# Nanobody substitutions against a multi-ubiquitin domain-containing protein

The target is a multi-ubiquitin domain-containing protein from Hyphomicrobiales, or possibly one domain of it.

Target sequence: MTNDDKKDGHDKTITIVVNGTPHSVPKNDELTYAEVVTYFDPTYPQHPQTVYSVTYTRGDKPKEGTLSPGGSVKAKDGMDFHVIPTSES

Starting nanobody, numbered sequentially along the chain: QVQLQESGGGLVQAGGSLRLSCTTSGFTFRIFAISWFRQAPGEEREFVGAIMRYSGETYYADSVKGRFTISRDNAKNTFYLQMNSLKTEDTAVYYCAALTVDYAVGETLLYWGQGTQVTVSS

Predicted starting complex, target first:
Amino acid sequence: MTNDDKKDGHDKTITIVVNGTPHSVPKNDELTYAEVVTYFDPTYPQHPQTVYSVTYTRGDKPKEGTLSPGGSVKAKDGMDFHVIPTSES
Amino acid sequence: QVQLQESGGGLVQAGGSLRLSCTTSGFTFRIFAISWFRQAPGEEREFVGAIMRYSGETYYADSVKGRFTISRDNAKNTFYLQMNSLKTEDTAVYYCAALTVDYAVGETLLYWGQGTQVTVSS
């Protein structure tokens, strides 16, 4: 059914990389800190007090930056995230 | 109203198989992952595995690798946990959890189901 392809957001996905592992996300998506951390650590939602350092390259204005807790960044094809645990609360 | 409903639990003999389902409905926010957890009486809730909605990548706790498989049917808004080679140690209440994104507040929200009992007898 032709409408089904558009309603599902099937028009496009892009690839981001988190600590060397590729992930598909919808094109035009915003990526939150918690979502990116969850791609690195699927158990993160169970322990949200753990603080991670999240940086990225190959973004779109800015091309590089830091993603802080509670923040988000527009997804761009080929964005390269690095997630590192910093401390426990 | 957001809902997650687990089903498929029951009593099964060791060595047997069981398939759990998690059906999602009422979500207005994007679900990016579904996770399965389990909790035996008197124990902490234990991660079992997860599936990333768009890539289909799966992750498993070491205790279930090779025996459990997570899959999805996005058309039915349903996620499955196929449990094979079940052991008495797998006895627990199994929960699915949906990870969503709420852009209005810049946070990820975690929604839990009510749980379904799995009992593995020897």

All structures and binding effects described here are computed estimates that await experimental confirmation.

## S55L

If S55L is made, binding to the target is expected to suffer. Binder S55, in CDR2, only grazes target S24, and with leucine there the complex cannot be modelled reliably. A bulky, nonpolar side chain may fit this site poorly. The starting nanobody remains the parent sequence, the best design so far.

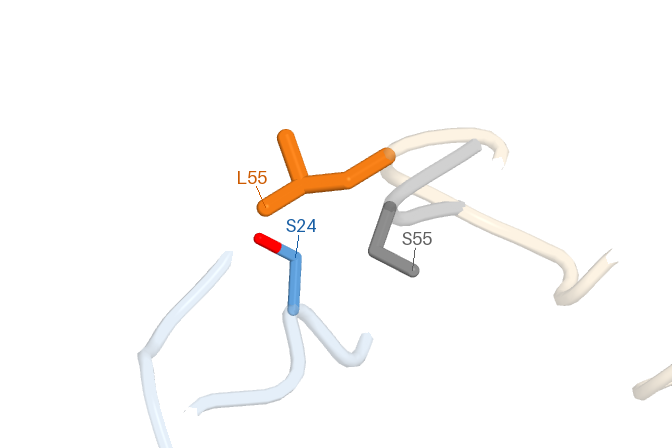
S55L laid onto the earlier pose, with the old side chain in gray, the new one in orange and target S24 in blue. Dashes in these pictures mark polar contacts in a single prediction; the text goes by what most predictions agree on, which may be fewer bonds.

## T108R

Binding is evaluated for T108R, which is predicted to hurt it. Binder T108, in CDR3, hydrogen-bonds to target T32 and rests against A34. The variant has no dependable pose, so it is only an inference that a long, charged side chain suits this spot badly. T108 stays.

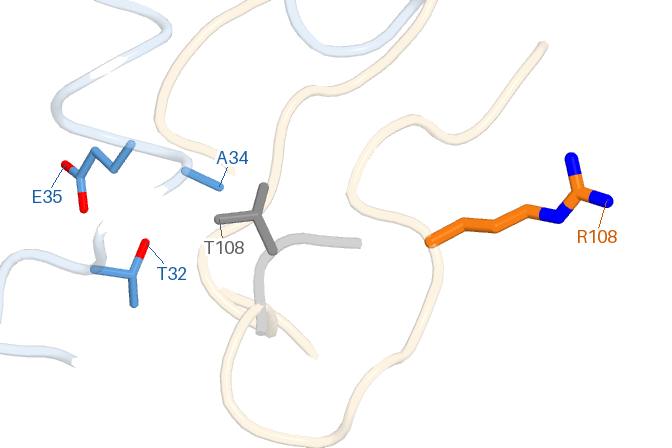
T108R laid onto the earlier pose, with target T32, A34 and E35.

## F32I

After F32I, the binder is predicted to hold the target more loosely. The ring of binder F32, in CDR1, lies against E35 and T38 on a target helix. Shorter, branched isoleucine may be unable to cover the same surface, although the model is too uncertain to show this. The parent sequence keeps F32.

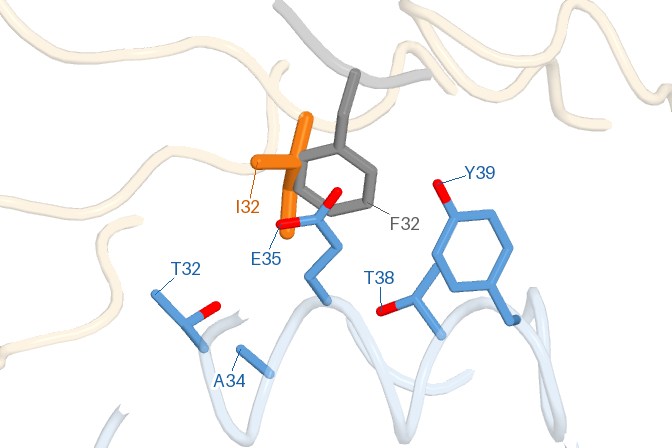
F32I with target T32, A34, E35, T38 and Y39.

## F32Y+G106Q+L110M

With F32Y+G106Q+L110M, predicted binding is little changed. Binder Y32 preserves the packing against target E35 and T38 and adds a hydrogen bond to T38. In CDR3, Q106 rests on target G70, which glycine only brushes, and M110 meets target P45 as leucine does. Binder T108, however, loses its hydrogen bond to target T32. Gains and losses may cancel, and the set is not carried forward.

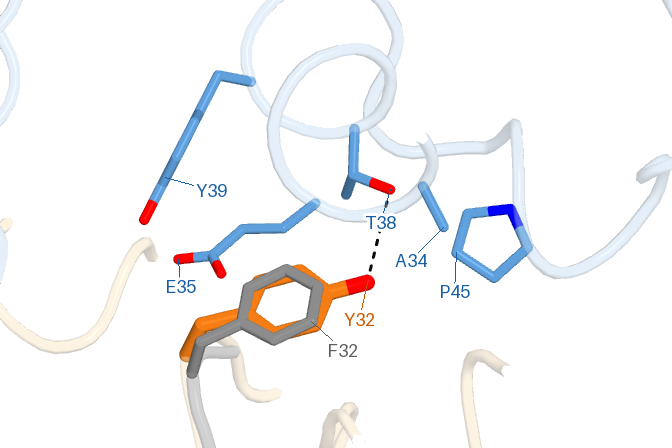
F32Y with target A34, E35, T38, Y39 and P45.

## E57V

Evaluation of E57V predicts that it helps binding greatly. Binder E57, in CDR2, hydrogen-bonds to H23 on a target strand, whereas valine packs against that histidine. Binder S55 now also packs against H23, binder Y59 gains a hydrogen bond to the backbone of target Y39, and binder W112 meets target Q46. In exchange, binder R45 loses its backbone hydrogen bond to Q46, and binder T108 leaves target T32 and A34.

Burying a carboxylate costs favorable interactions with water, which a hydrogen bond may not repay. A compact nonpolar group plausibly avoids that cost and lets CDR2 settle better. This variant becomes the parent sequence.

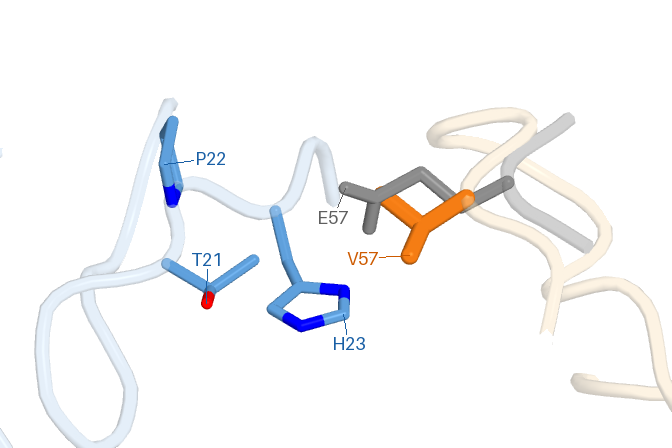
E57V with target T21, P22 and H23.

## S35K+Y59L+L110H

After S35K+Y59L+L110H, the binder is expected to bind much more loosely. In the parent sequence, binder S35 skims target P42, Y59 packs against P42 and bonds to the target backbone at Y39, and L110 contacts target P45. Leucine lacks tyrosine's ring and hydroxyl, but with simultaneous changes and no reliable structure, no single substitution can be blamed. All are dropped.

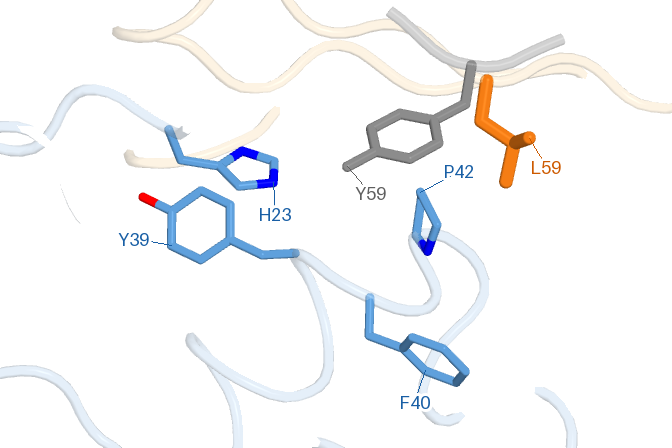
Y59L with target H23, Y39, F40 and P42.

## S55Q

If S55Q is introduced, binding is predicted to be severely compromised. Binder S55 now hydrogen-bonds to target H23 and packs against H23 and S24. Glutamine keeps that packing but bonds to the backbone of target P22 instead, while the pose shifts and binder V57 loses H23. The longer side chain appears to displace its neighbor, so polarity alone seems insufficient here. S55 is retained.

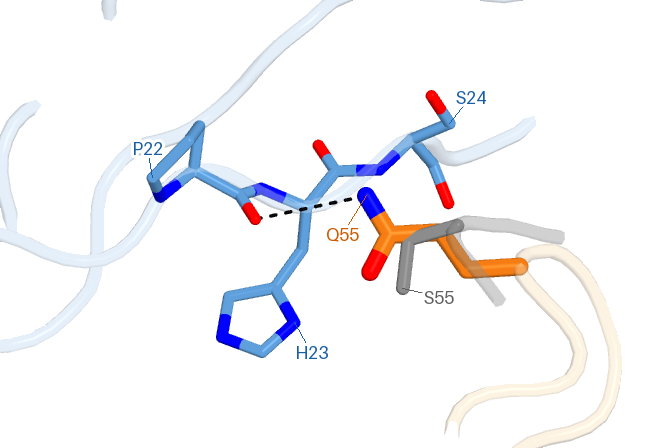
S55Q with target P22, H23 and S24.

## F32I+M52R+L110V

Binding is evaluated for F32I+M52R+L110V, which is predicted to hurt it badly. The set alters binder F32 over target E35 and T38, M52 in CDR2 against target Y39, and L110 against target P45. No trustworthy pose emerges. F32I is already unfavorable alone in the starting nanobody, and a charge at position 52 may add to the harm, but the contributions cannot be separated. The parent sequence stands.

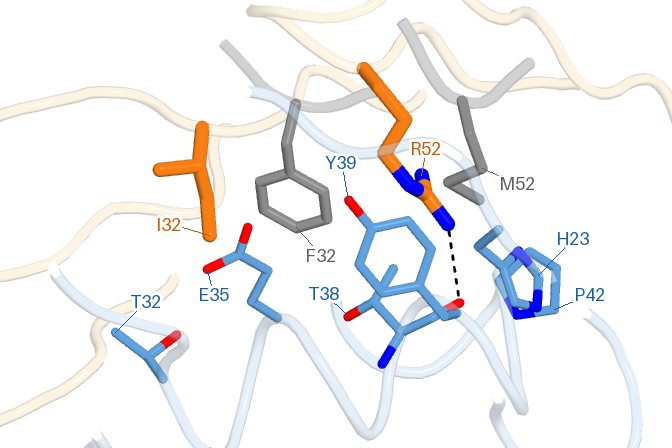
M52R and F32I with target H23, T32, E35, T38, Y39 and P42.

## A50M

After A50M, the binder is predicted to hold the target less tightly. Binder A50, in CDR2, scarcely reaches target P42, while methionine packs against both T38 and P42. Binder R30 also gains contacts with target D29 and E30, although binder W112 loses target Q46. These contacts do not readily explain the decline, and alanine is kept.

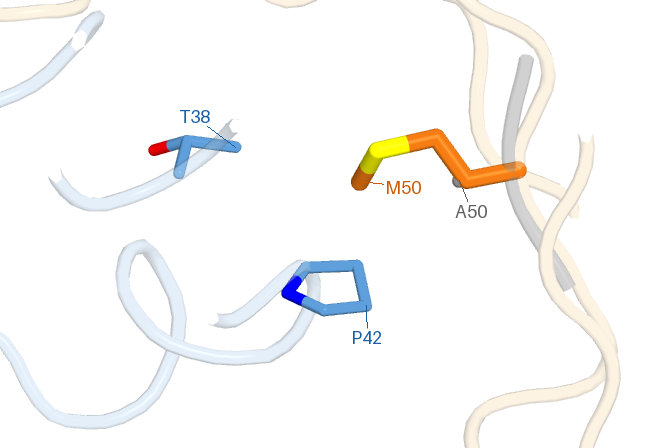
A50M with target T38 and P42.

## G106S+T108V+L110V

If G106S+T108V+L110V is made, binding is expected to improve. Where binder G106 only brushes target G70, serine packs against it and hydrogen-bonds to its backbone. Binder T108 contacts target P45 in the parent sequence, and the similarly shaped but nonpolar valine spans both A34 and P45. V110 preserves leucine's contact with P45. Elsewhere, binder M52 gains target T38 and binder W112 loses target Q46.

Small side chains seem to fit CDR3 more closely to the target, though the credit belongs to the set as a whole. It is carried forward in the new parent sequence.

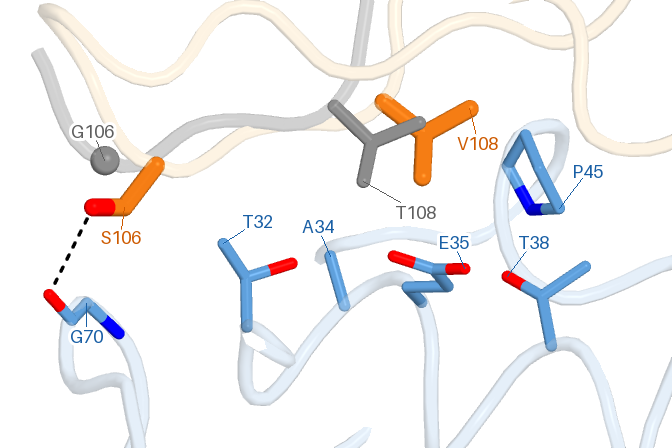
T108V and G106S with target T32, A34, E35, T38, P45 and G70.

## V108K

Evaluation of V108K predicts that it hurts binding. Binder V108 bridges target A34 and P45, whereas lysine finds no lasting partner. The pose shifts, with binder R30 reaching target P26 and D29 and binder M52 leaving target T38. As with arginine earlier, a long cation seems ill suited to this small nonpolar patch. V108 stays.

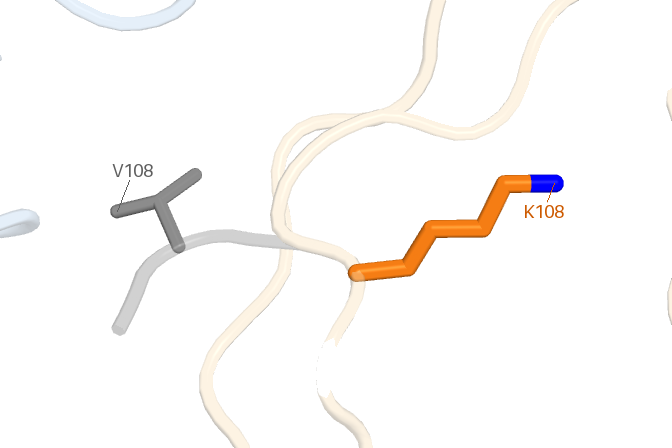
V108K, with the old binder laid onto the new pose and no target residue near enough to draw.

## Y103R

After Y103R, the binder is expected to bind about as before. Binder Y103, in CDR3, hydrogen-bonds to target D29 and the E30 backbone and packs against E30 and T32. Arginine keeps the backbone bond and forms salt bridges with target D29 and E35, but gives up the packing. Charge pairing apparently offsets the loss of the ring without surpassing it, and the parent sequence keeps tyrosine.

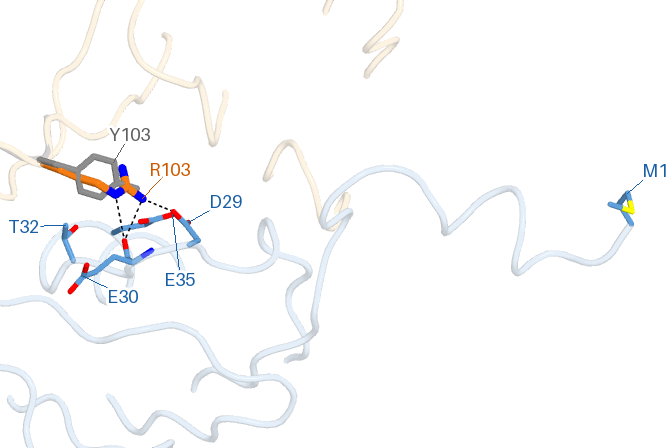
Y103R with target M1, D29, E30, T32 and E35.

## F29D

With F29D in place, binding is predicted to improve. Neither phenylalanine nor aspartate at this CDR1 position makes a persistent contact with the target. Elsewhere, binder A50 gains packing against target P42, Y103 a hydrogen bond to target N28, and S106 packing against target T32, while binder R30 loses its salt bridge to target D29. The effect may be indirect, perhaps through the shape of CDR1, but the contacts establish no mechanism. This variant becomes the parent sequence.

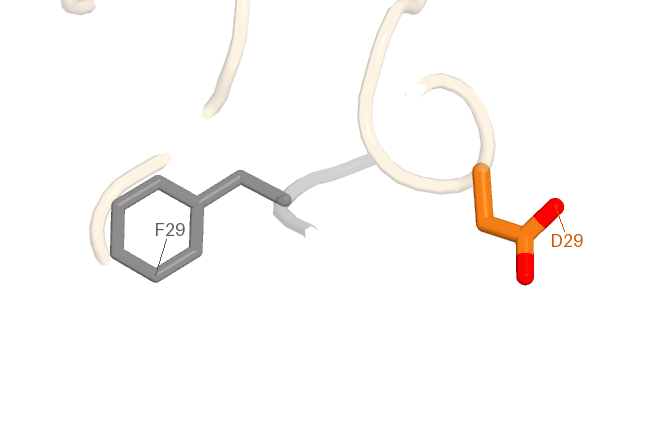
F29D, with the old binder laid onto the new pose and no target residue near enough to draw.

## F32N

Binding is evaluated for F32N, which is expected to hurt it greatly. Binder F32 now covers target E35, T38 and Y39, and asparagine replaces this packing with a hydrogen bond to Y39. New contacts from binder Y103 to target N28 and E35 do not compensate. Together with F32I, this suggests that the helix calls for a broad aromatic face. F32 is retained.

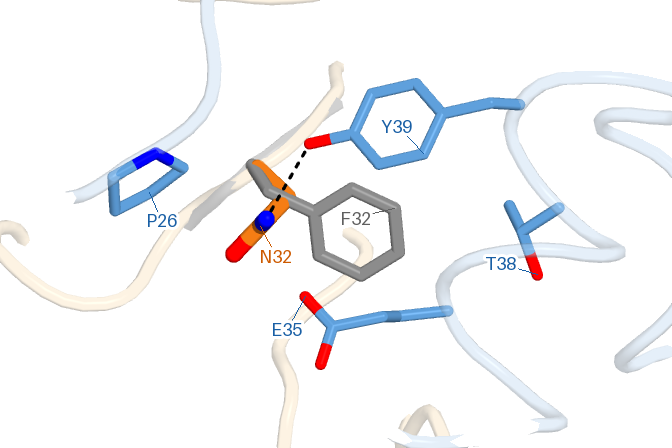
F32N with target P26, E35, T38 and Y39.

## A50L+M52L+S106G

After A50L+M52L+S106G, the binder is predicted to bind far more loosely. In the parent sequence, binder A50 rests on target P42, M52 on target Y39, and S106 on target T32 and G70. The variant cannot be placed with confidence. Branched leucines might crowd CDR2 and glycine might loosen CDR3, but neither idea is tested alone. None of the substitutions is kept.

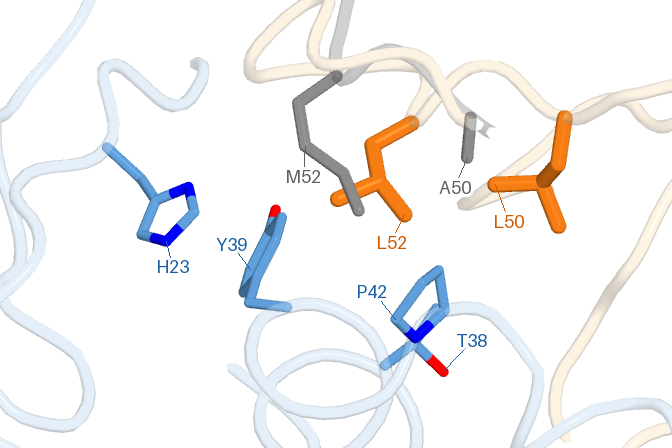
M52L and A50L with target H23, T38, Y39 and P42.

## S55H

If S55H is made, binding is expected to be much weaker. Histidine still touches target S24 but loses serine's hydrogen bond and packing with target H23, and binder F32 loses target E35. Leucine, glutamine and histidine differ in chemistry yet are all larger than serine, which points to size as the constraint. The parent sequence is unchanged.

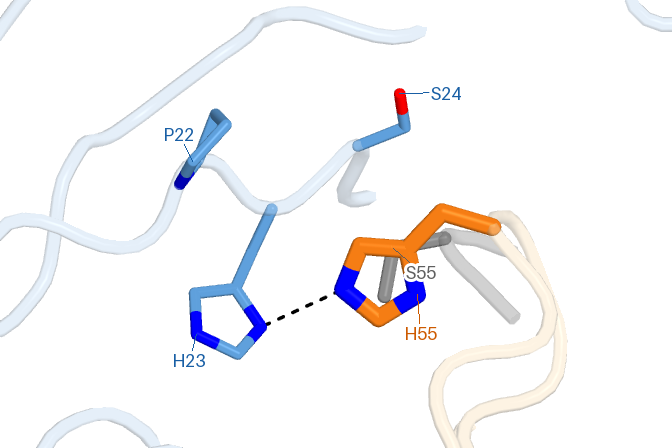
S55H with target P22, H23 and S24.

## E107I

Evaluation of E107I predicts that it neither helps nor hurts binding. At this CDR3 position, glutamate and isoleucine both make only glancing contact with target A34. The side chain probably engages too little of the target for its chemistry to matter much, and E107 stays.

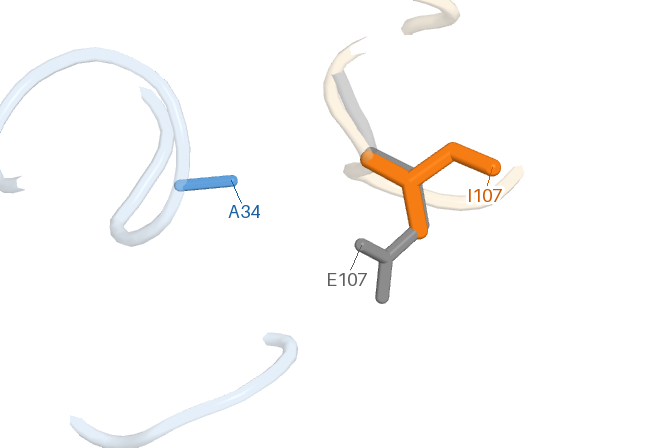
E107I with target A34.

## What the target wants from a binder

The best design overall carries F29D+E57V+G106S+T108V+L110V. It has a confidently modelled interface and is predicted to bind far better than the starting nanobody.

Final sequence: QVQLQESGGGLVQAGGSLRLSCTTSGFTDRIFAISWFRQAPGEEREFVGAIMRYSGVTYYADSVKGRFTISRDNAKNTFYLQMNSLKTEDTAVYYCAALTVDYAVSEVLVYWGQGTQVTVSS

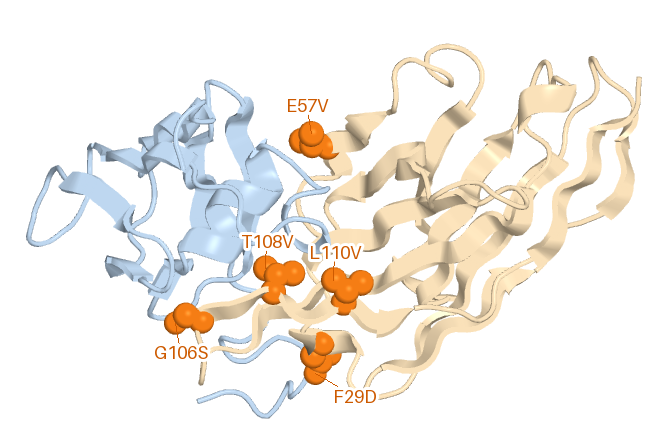
The whole final complex, with the target in pale blue, the binder in pale orange and the side chains that differ from the start as orange spheres.

The predictions favor an aromatic ring at binder position 32, covering target E35, T38 and Y39. Around target H23, they favor a small serine at binder position 55 and a compact, nonpolar valine at 57. Binder A50, M52 and Y59 hold the target's Y39 and P42 region, although 52 and 59 are varied only in combinations. Binder Y54 on target S24 and P26, framework F37 on target Q46 and framework F47 on target P42 and T43 add contacts whose importance is untested.

In CDR3, the favored combination is serine at 106, against target T32 and G70, with valines at 108 and 110 over the patch formed by target A34 and P45. Binder position 103 accepts tyrosine or arginine, and 107 accepts glutamate or isoleucine. Aspartate is preferred to phenylalanine at binder position 29, despite making no steady contact.

The predictions disfavor larger side chains at binder positions 50 and 55, long cations at 108 and loss of the ring at 32. On this surface, close packing by side chains of suitable size appears a better guide than added hydrogen bonds or salt bridges.